The target is a phage protein.

Target sequence: MEEELDIIALVSESLAGLNVDVIEGWYDKELNNTHITVHEYLDQEDDFEDDDASTLEHNLQIDVWSMDSLEAYTLKKKIRKLMKKNEFKYESGQDFYEVDTGIYHKALRFTYLEEI

Starting binder sequence: QSRRKLTKKEREQYIGLIADLGVQIAYSQKQMAAGGEVEDEDDYVDMEEYQQALRKRQMYLQMINQ

Backbone model:
């Protein structure tokens, strides 16, 4: 049986030192506390800069959800540090504020090159 | 193009983002005041991000003061 990488599990393990729930998917309405969601996204650009057939690119979005602005910001910084330590490349980030719920949302995007 | 008036919801979104950036800026200022010693090179205040936060906050303030 060939070795299989579970990229979502790798992200969760990379973030295990945080005292915050890490959940695959999108915003979980049943969690009223600060939490982190992780999912893969499709990169539709013609990005063949890595033409090496022995690597596979994973595109990841990590979102921080919190009603506490300072907590959200410090988690964003910690996530960037942990992801860099675990060989993920930071690509971009964007901050949002949801008026109806009072939630601060920090969206972060990373890539990971898997050797295959 | 003439600038349009913000809706109430748009104004509330900018106010929220201004407050969010204010927290980020205060955090960065506190880190700079604590001195230059860092345990990890990734703990340095990123001055480009700091300056961008200042500019963005000022831009949002201008947008709501129409």
């Amino acid at each position: 049986m060939e070795e299989e990488l579970d990229i979502i599990a790798l992200v969760s393990e990379s973030l295990a030192g945080l005292n915050v729930d890490v959940i695959e998917g999108w915003y979980d309405k049943e969690l009223n506390n600060t939490h982190i969601t992780v999912h893969e996204y499709l990169d539709q650009e013609d990005d063949f800069e890595d033409d090496d057939a022995s690597t596979l690119e994973h595109n990841l979005q990590i979102d921080v959800w919190s009603m506490d602005s300072l907590e959200a910001y410090t988690l964003k910084k910690k996530i960037r540090k942990l992801m860099k330590k675990n060989e993920f490349k930071y690509e971009s980030g964007q901050d949002f504020y949801e008026v109806d719920t009072g939630i601060y949302h920090k969206a972060l995007r990373f890539t990971y090159l898997e050797e295959i | 193009q003439s600038r349009r008036k913000l809706t109430k919801k748009e104004r509330e979104q900018y106010i929220g983002l201004i407050a969010d950036l204010g927290v980020q800026i205060a955090y960065s200022q506190k880190q700079m005041a604590a001195g230059g010693e860092v345990e990890d090179e990734d703990d340095y205040v990123d001055m480009e991000e700091y300056q961008q936060a200042l500019r963005k906050r000022q831009m949002y303030l201008q947008m709501i003061n129409q």

None of these binders has been made or assayed; all structures and binding outcomes are predictions.

## Candidate 1

With E12F, A19S and V23L in the starting binder, the modelled interface deteriorates sharply. All three sit in the binder's first helix, where Glu12 rests against target Val99, Val23 lies against target Ser69 and Leu70, and Ala19 has no stable partner. The candidate cannot be placed reliably on the target, so its contacts offer no explanation, and no single substitution can be blamed. The starting sequence remains the working design.

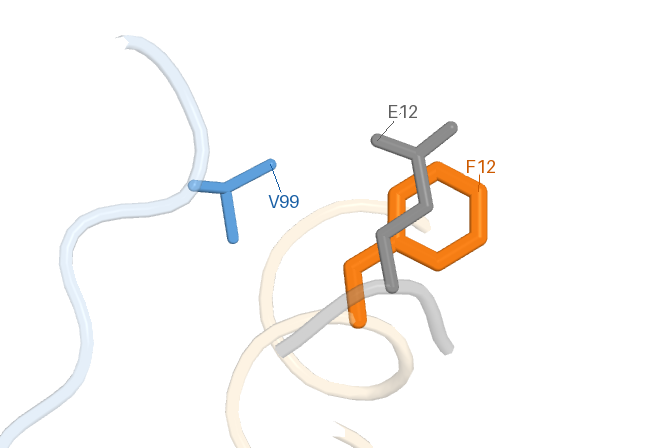
E12F beside target Val99, with the old side chain in gray, the new one in orange and the target in blue. Only one of the repeated predictions is pictured each time, with dashes for its possible hydrogen bonds; the text follows the consensus of the predictions, so the two can differ.

## Candidate 2

L17I, D20Q and D40Q go in together, and the modelled interface deteriorates. Binder residue 17 shifts from target Phe96 and Tyr97 to Asp95 and Phe96. Binder Gln20 escapes the like charge of target Asp95 and hydrogen bonds to the Phe96 backbone, but the bond to Ser69 goes and the salt bridge to Lys106 becomes a hydrogen bond. Binder residue 40 stays unengaged. Losing the charge pair may outweigh the gains, which include links from binder Glu49 to target Tyr73 and Lys76, though D20Q is not isolated. The set is dropped.

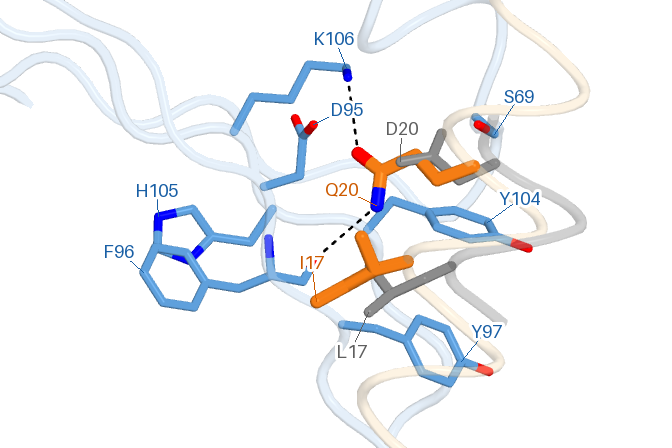
D20Q and L17I among target residues including Ser69, Asp95, Phe96, Tyr97 and Lys106.

## Candidate 3

K9I leaves the modelled interface about the same. Lys9, in the binder's first helix, forms a salt bridge with target Asp100, whereas isoleucine only grazes target Val99. That bridge appears to contribute little. The working design keeps Lys9.

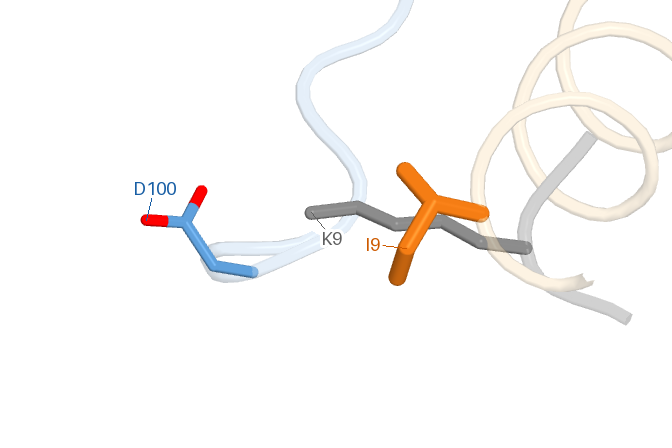
K9I with target Asp100.

## Candidate 4

The modelled interface is essentially unchanged by Q29E. Neither glutamine nor glutamate at this first-helix position holds a contact with the target, so the added charge has no evident partner. It is not adopted.

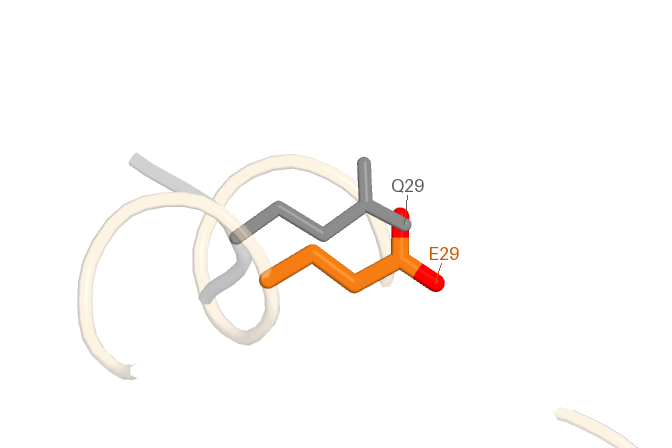
Q29E, with no target residue near enough to draw.

## Candidate 5

Under Q24K, the modelled interface deteriorates. Both side chains lean from the first helix onto target Tyr73, but lysine brings a positive charge close to target Lys76, making repulsion a likely cause. Further along the helix, binder Glu12 and Gln13 lose target Val99 and binder Leu17 loses target Phe96, although Gln13 gains a hydrogen bond to the backbone of target Tyr97. Gln24 stays.

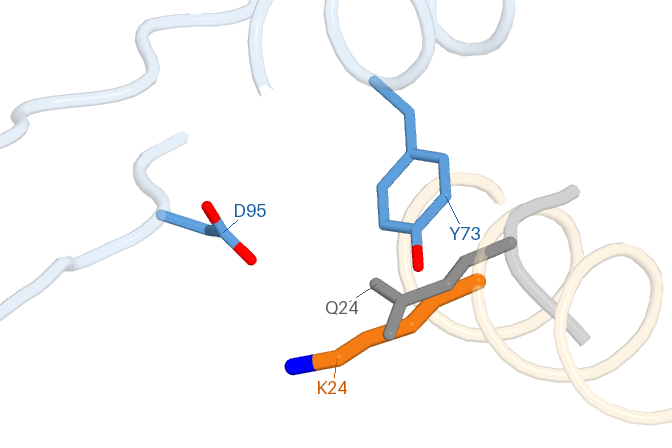
Q24K with target Tyr73 and Asp95.

## Candidate 6

Q13E makes no appreciable difference to the modelled interface. Glutamate is close to glutamine in size and shape, and it lies against target Val99 from the first helix just as glutamine does. The substitution is not carried forward from this candidate.

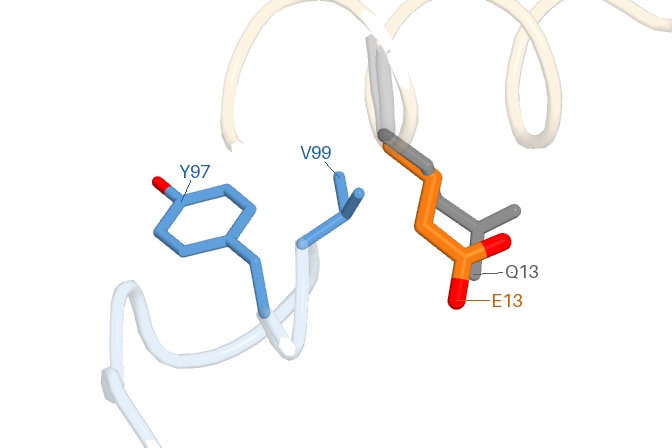
Q13E with target Tyr97 and Val99.

## Candidate 7

With D43E, the modelled interface holds about level. Asp43, in the loop between the binder's helices, pairs with target Lys81; the longer glutamate gives this up and merely brushes target Lys77. This particular salt bridge seems dispensable. The working design retains Asp43.

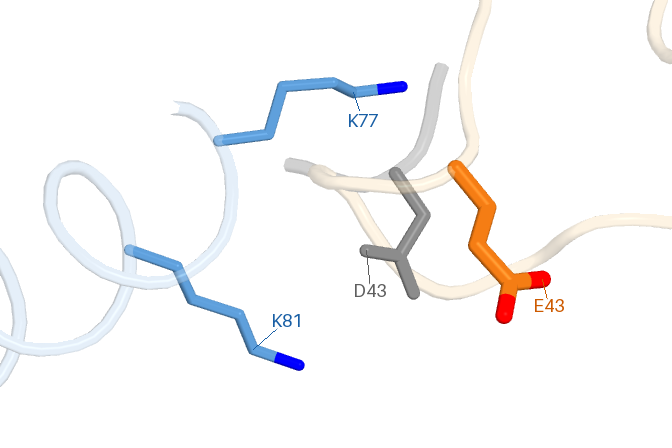
D43E with target Lys77 and Lys81.

## Candidate 8

S28D improves the modelled interface. Ser28, in the binder's first helix, hardly reaches target Tyr73. Aspartate sits against that tyrosine, hydrogen bonds to it and forms a salt bridge with target Lys77. Other contacts appear too: the backbone of binder Tyr44 bonds to Lys77, while binder Asp46 and Glu49 pair with target Arg80 and Lys76, respectively. An acid suits this basic target helix and may help settle the binder's loop and second helix against it. S28D enters the working design.

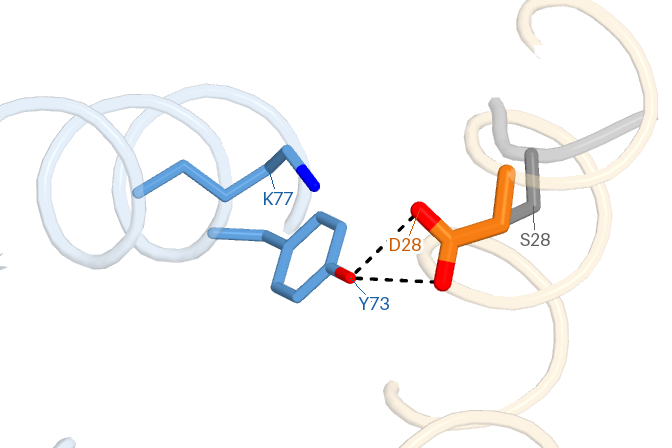
S28D with target Tyr73 and Lys77.

## Candidate 9

Q13W, Q24M and E49V are combined, and the modelled interface deteriorates severely. In the working design, Gln13 touches target Val99 and bonds to the Tyr97 backbone, and binder Gln24 rests on target Tyr73. Glu49, in the binder's second helix, pairs with target Lys76 and Arg80 and hydrogen bonds to Tyr90. Valine cannot supply those polar links, a plausible cost, but the candidate has no dependable binding mode and the three effects cannot be separated. None is kept.

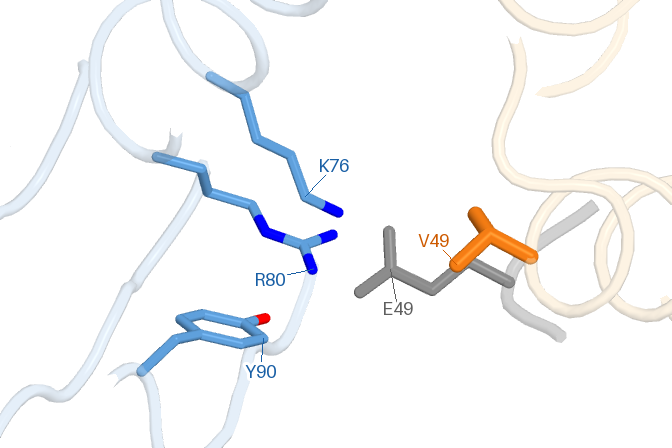
E49V with target Lys76, Arg80 and Tyr90.

## Candidate 10

With Q13E, Q31L and A53S, the modelled interface improves. Binder Glu13 stays on target Val99 but loses the hydrogen bond to the Tyr97 backbone. Leu31, in the binder's first helix, makes a new, glancing contact with target Lys77, while residue 53 in the second helix remains unengaged.

The clearer gains lie elsewhere: binder Gln24 hydrogen bonds to target Lys106, binder Asp43 pairs with target Lys77, and binder Tyr44 bonds to that lysine's backbone. Q13E alone is neutral in an earlier background, which hints at a role for the other substitutions or the combination, but none is isolated here. All three join the working design.

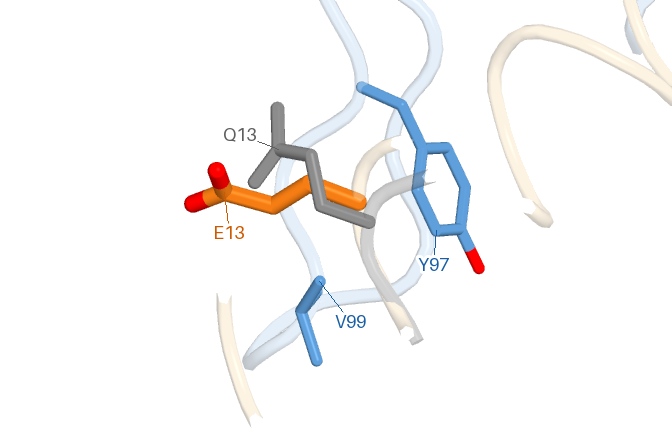
Q13E alongside target Tyr97 and Val99.

## Candidate 11

After E13I, G16D and D28K, the modelled interface deteriorates greatly, and no trustworthy placement emerges. In the working design, Glu13 touches target Val99, and binder Gly16 skims target Tyr97 and Tyr104, where a side chain might be crowded. D28K replaces the acidic partner of target Lys77 with a like charge. Crowding and repulsion are both possible causes, but neither is established. The candidate is discarded.

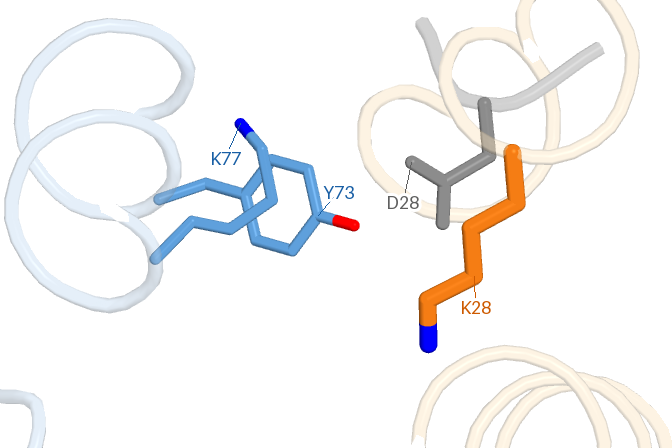
D28K with target Tyr73 and Lys77.

## Candidate 12

Y27P alone makes the modelled interface deteriorate drastically, leaving no credible bound arrangement. Binder Tyr27 spreads across target Leu70, Tyr73, Thr74 and Lys77. Proline removes that broad aromatic surface and lacks the backbone amide hydrogen that a regular helix needs. Lost packing, a distorted first helix or both could be responsible. Tyr27 is retained.

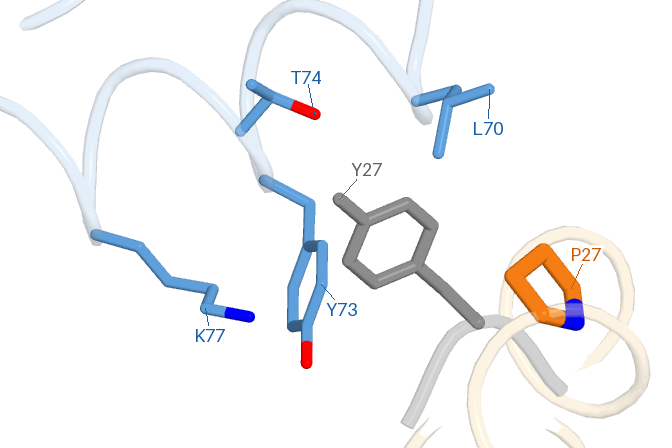
Y27P with target Leu70, Tyr73, Thr74 and Lys77.

## Candidate 13

E37A leaves the modelled interface much as it is. Neither residue at this loop position engages the target consistently. Nearby, the backbone of binder Glu41 gains a hydrogen bond to target Lys81 while binder Asp42 stops resting against it, apparently an even trade. Glu37 stays.

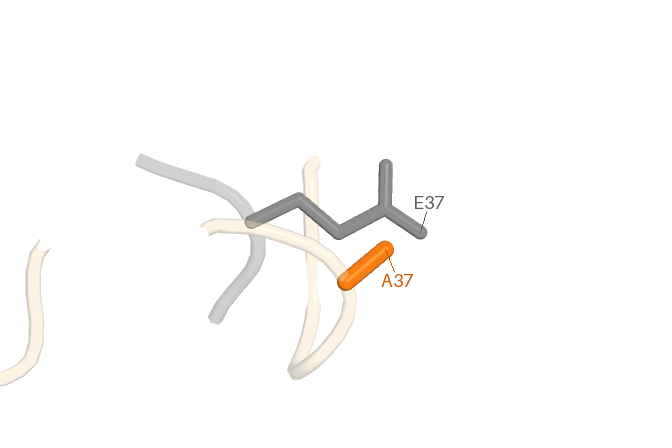
E37A, with the old binder laid onto the new pose and no target residue close enough to draw.

## Candidate 14

With S2N, the modelled interface shows no real change. The position lies in the binder's N-terminal loop, where neither serine nor asparagine has a lasting target contact. The substitution is set aside.

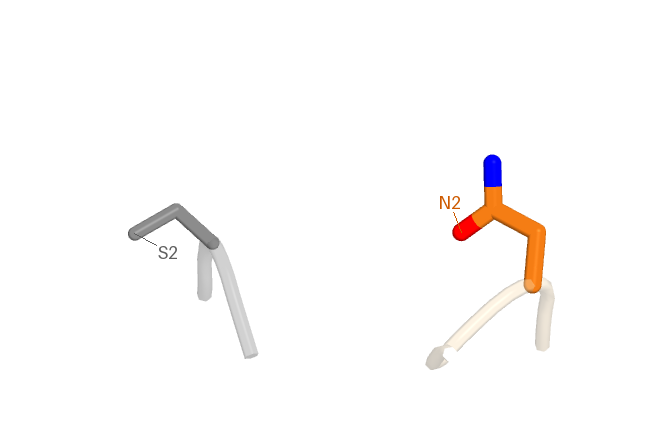
S2N, with the old binder overlaid on the new pose and no target residue within drawing range.

## Candidate 15

D20H, D46K and E49M together cause the modelled interface to deteriorate steeply. Each removes a binder acid from a salt bridge: Asp20 with target Lys106, Asp46 in the loop with target Arg80, and Glu49 with target Lys76 and Arg80. Lost charge complementarity is a reasonable inference, though the candidate's position is too uncertain to read new contacts or apportion the effect. The working design keeps its acids.

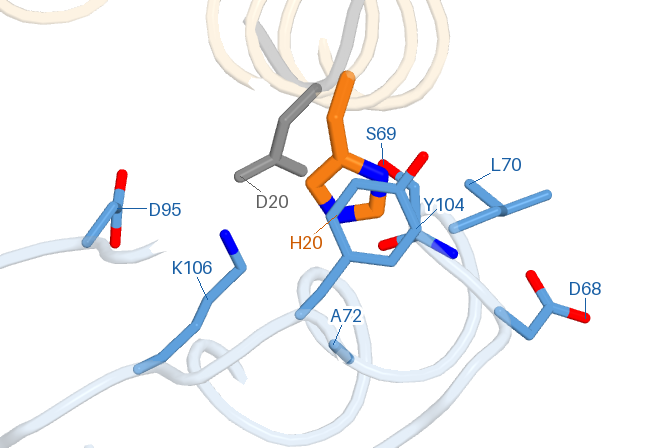
D20H, with the variant laid onto the earlier design's pose, among target residues including Ser69, Asp95, Tyr104 and Lys106.

## Candidate 16

On introducing E12F, D28K and E49R, the modelled interface deteriorates heavily. Binder Phe12 still meets target Val99. Binder Lys28 keeps the packing and hydrogen bond with target Tyr73 but loses the salt bridge to Lys77. Binder Arg49 gives up the links to target Lys76, Arg80 and Tyr90 and puts its positive charge near Arg80.

Binder Gln24 also loses target Lys106, and binder Tyr27 comes away from target Thr74 and Lys77. The charge reversals facing the basic helix are the likeliest cause, although neither is tested alone and E12F may contribute. Nothing is carried forward.

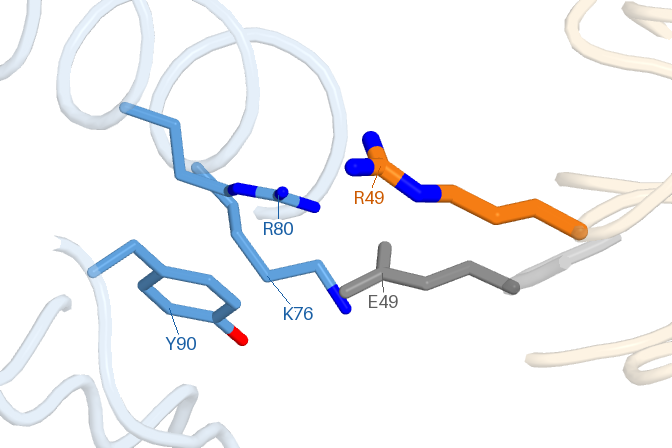
E49R with target Lys76, Arg80 and Tyr90.

## Candidate 17

D28E keeps the modelled interface roughly level. Glutamate reproduces the contacts with target Tyr73 and Lys77, suggesting that charge matters more here than exact length. Binder Glu49 exchanges its bond to target Tyr90 for contact with Tyr73 and approaches the like-charged Asp95, at no clear net cost. Asp28 remains.

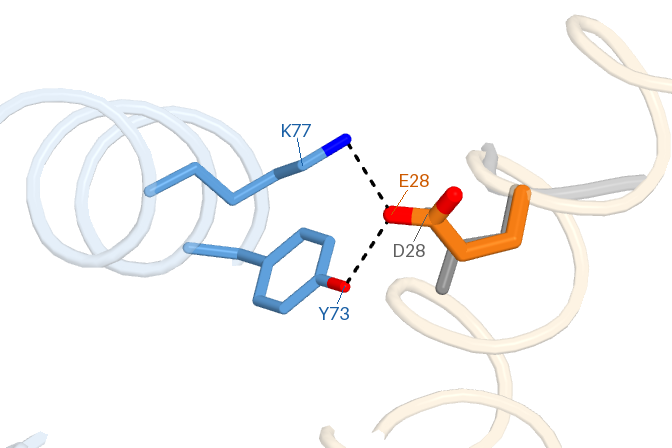
D28E with target Tyr73 and Lys77.

## Candidate 18

With V23Q, Q24I and Y44E, the modelled interface deteriorates. Binder Gln23 still lies against target Ser69 and Leu70. Binder Ile24 keeps target Tyr73 but cannot hydrogen bond to Lys106. In the binder's loop, Glu44 retains the bond from its own backbone to target Lys77, but loses tyrosine's bond to the Lys77 backbone and its packing against Lys77 and Lys81.

Binder Tyr27, Asp28 and Asp43 also lose their hold on Lys77. An extra acid seems not to make up for lost packing and hydrogen bonds, though the individual effects are unresolved. The set is dropped.

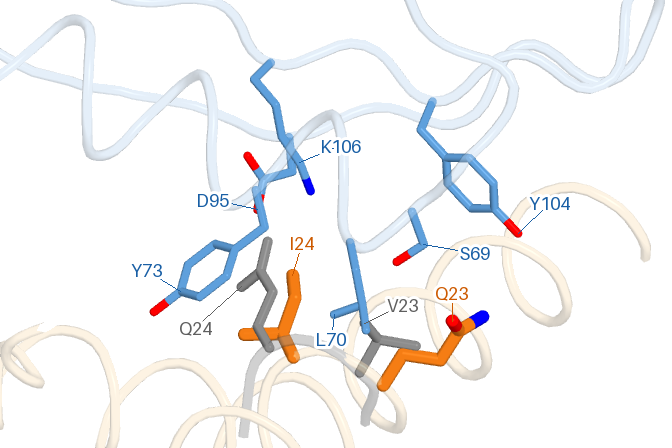
Q24I and V23Q among target residues including Ser69, Leu70, Tyr73 and Lys106.

## Candidate 19

D40N has little effect on the modelled interface. This loop position lacks a regular target partner before and after. Binder Asp43 loses its salt bridge to target Lys77 without an evident penalty. The working design is unchanged.

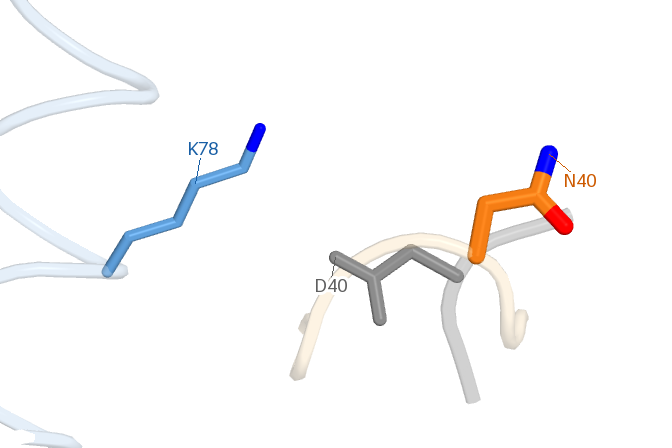
D40N with target Lys78.

## The resulting design

The best design overall is candidate 10, which carries Q13E, S28D, Q31L and A53S. Its modelled interface improves greatly on the start and is predicted with confidence.

Final binder sequence: QSRRKLTKKEREEYIGLIADLGVQIAYDQKLMAAGGEVEDEDDYVDMEEYQQSLRKRQMYLQMINQ

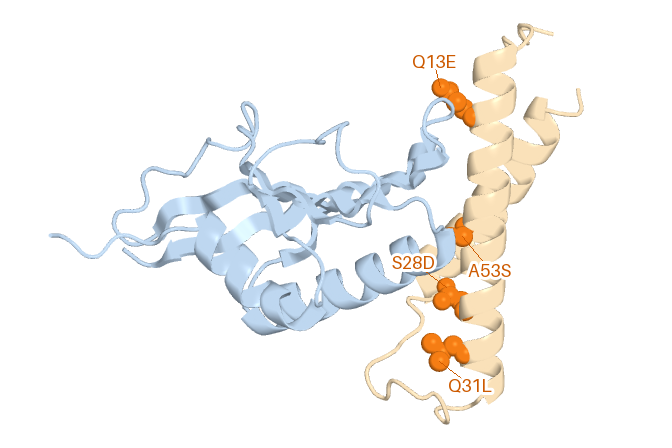
The whole final complex, with the target in pale blue, the binder in pale orange and side chains that differ from the start as orange spheres.

## What the predictions favor

The predictions favor acidic side chains facing the target's Lys76, Lys77, Arg80 and Lys81. The clearest case is binder position 28, where aspartate or glutamate engages target Tyr73 and Lys77. Binder Asp46 and Glu49 extend this charge matching, and Asp20 pairs with target Lys106, though evidence for these three comes from combined substitutions.

The favored packing comes from binder Tyr27, in an intact helix, across target Leu70, Tyr73, Thr74 and Lys77. Binder Tyr44 against target Lys77 and Lys81 probably helps, as does Leu17 on the target strand around Phe96. Binder position 24 appears to suit a neutral hydrogen-bonding side chain such as glutamine. Binder positions 2, 9, 13, 29, 37, 40 and 43 tolerate the single substitutions tried, so not every salt bridge appears essential.

For predicted binding, the changes to avoid are proline at position 27, positive charge at 24 and probably at 28, 46 and 49, and the removal of several interface acids at once.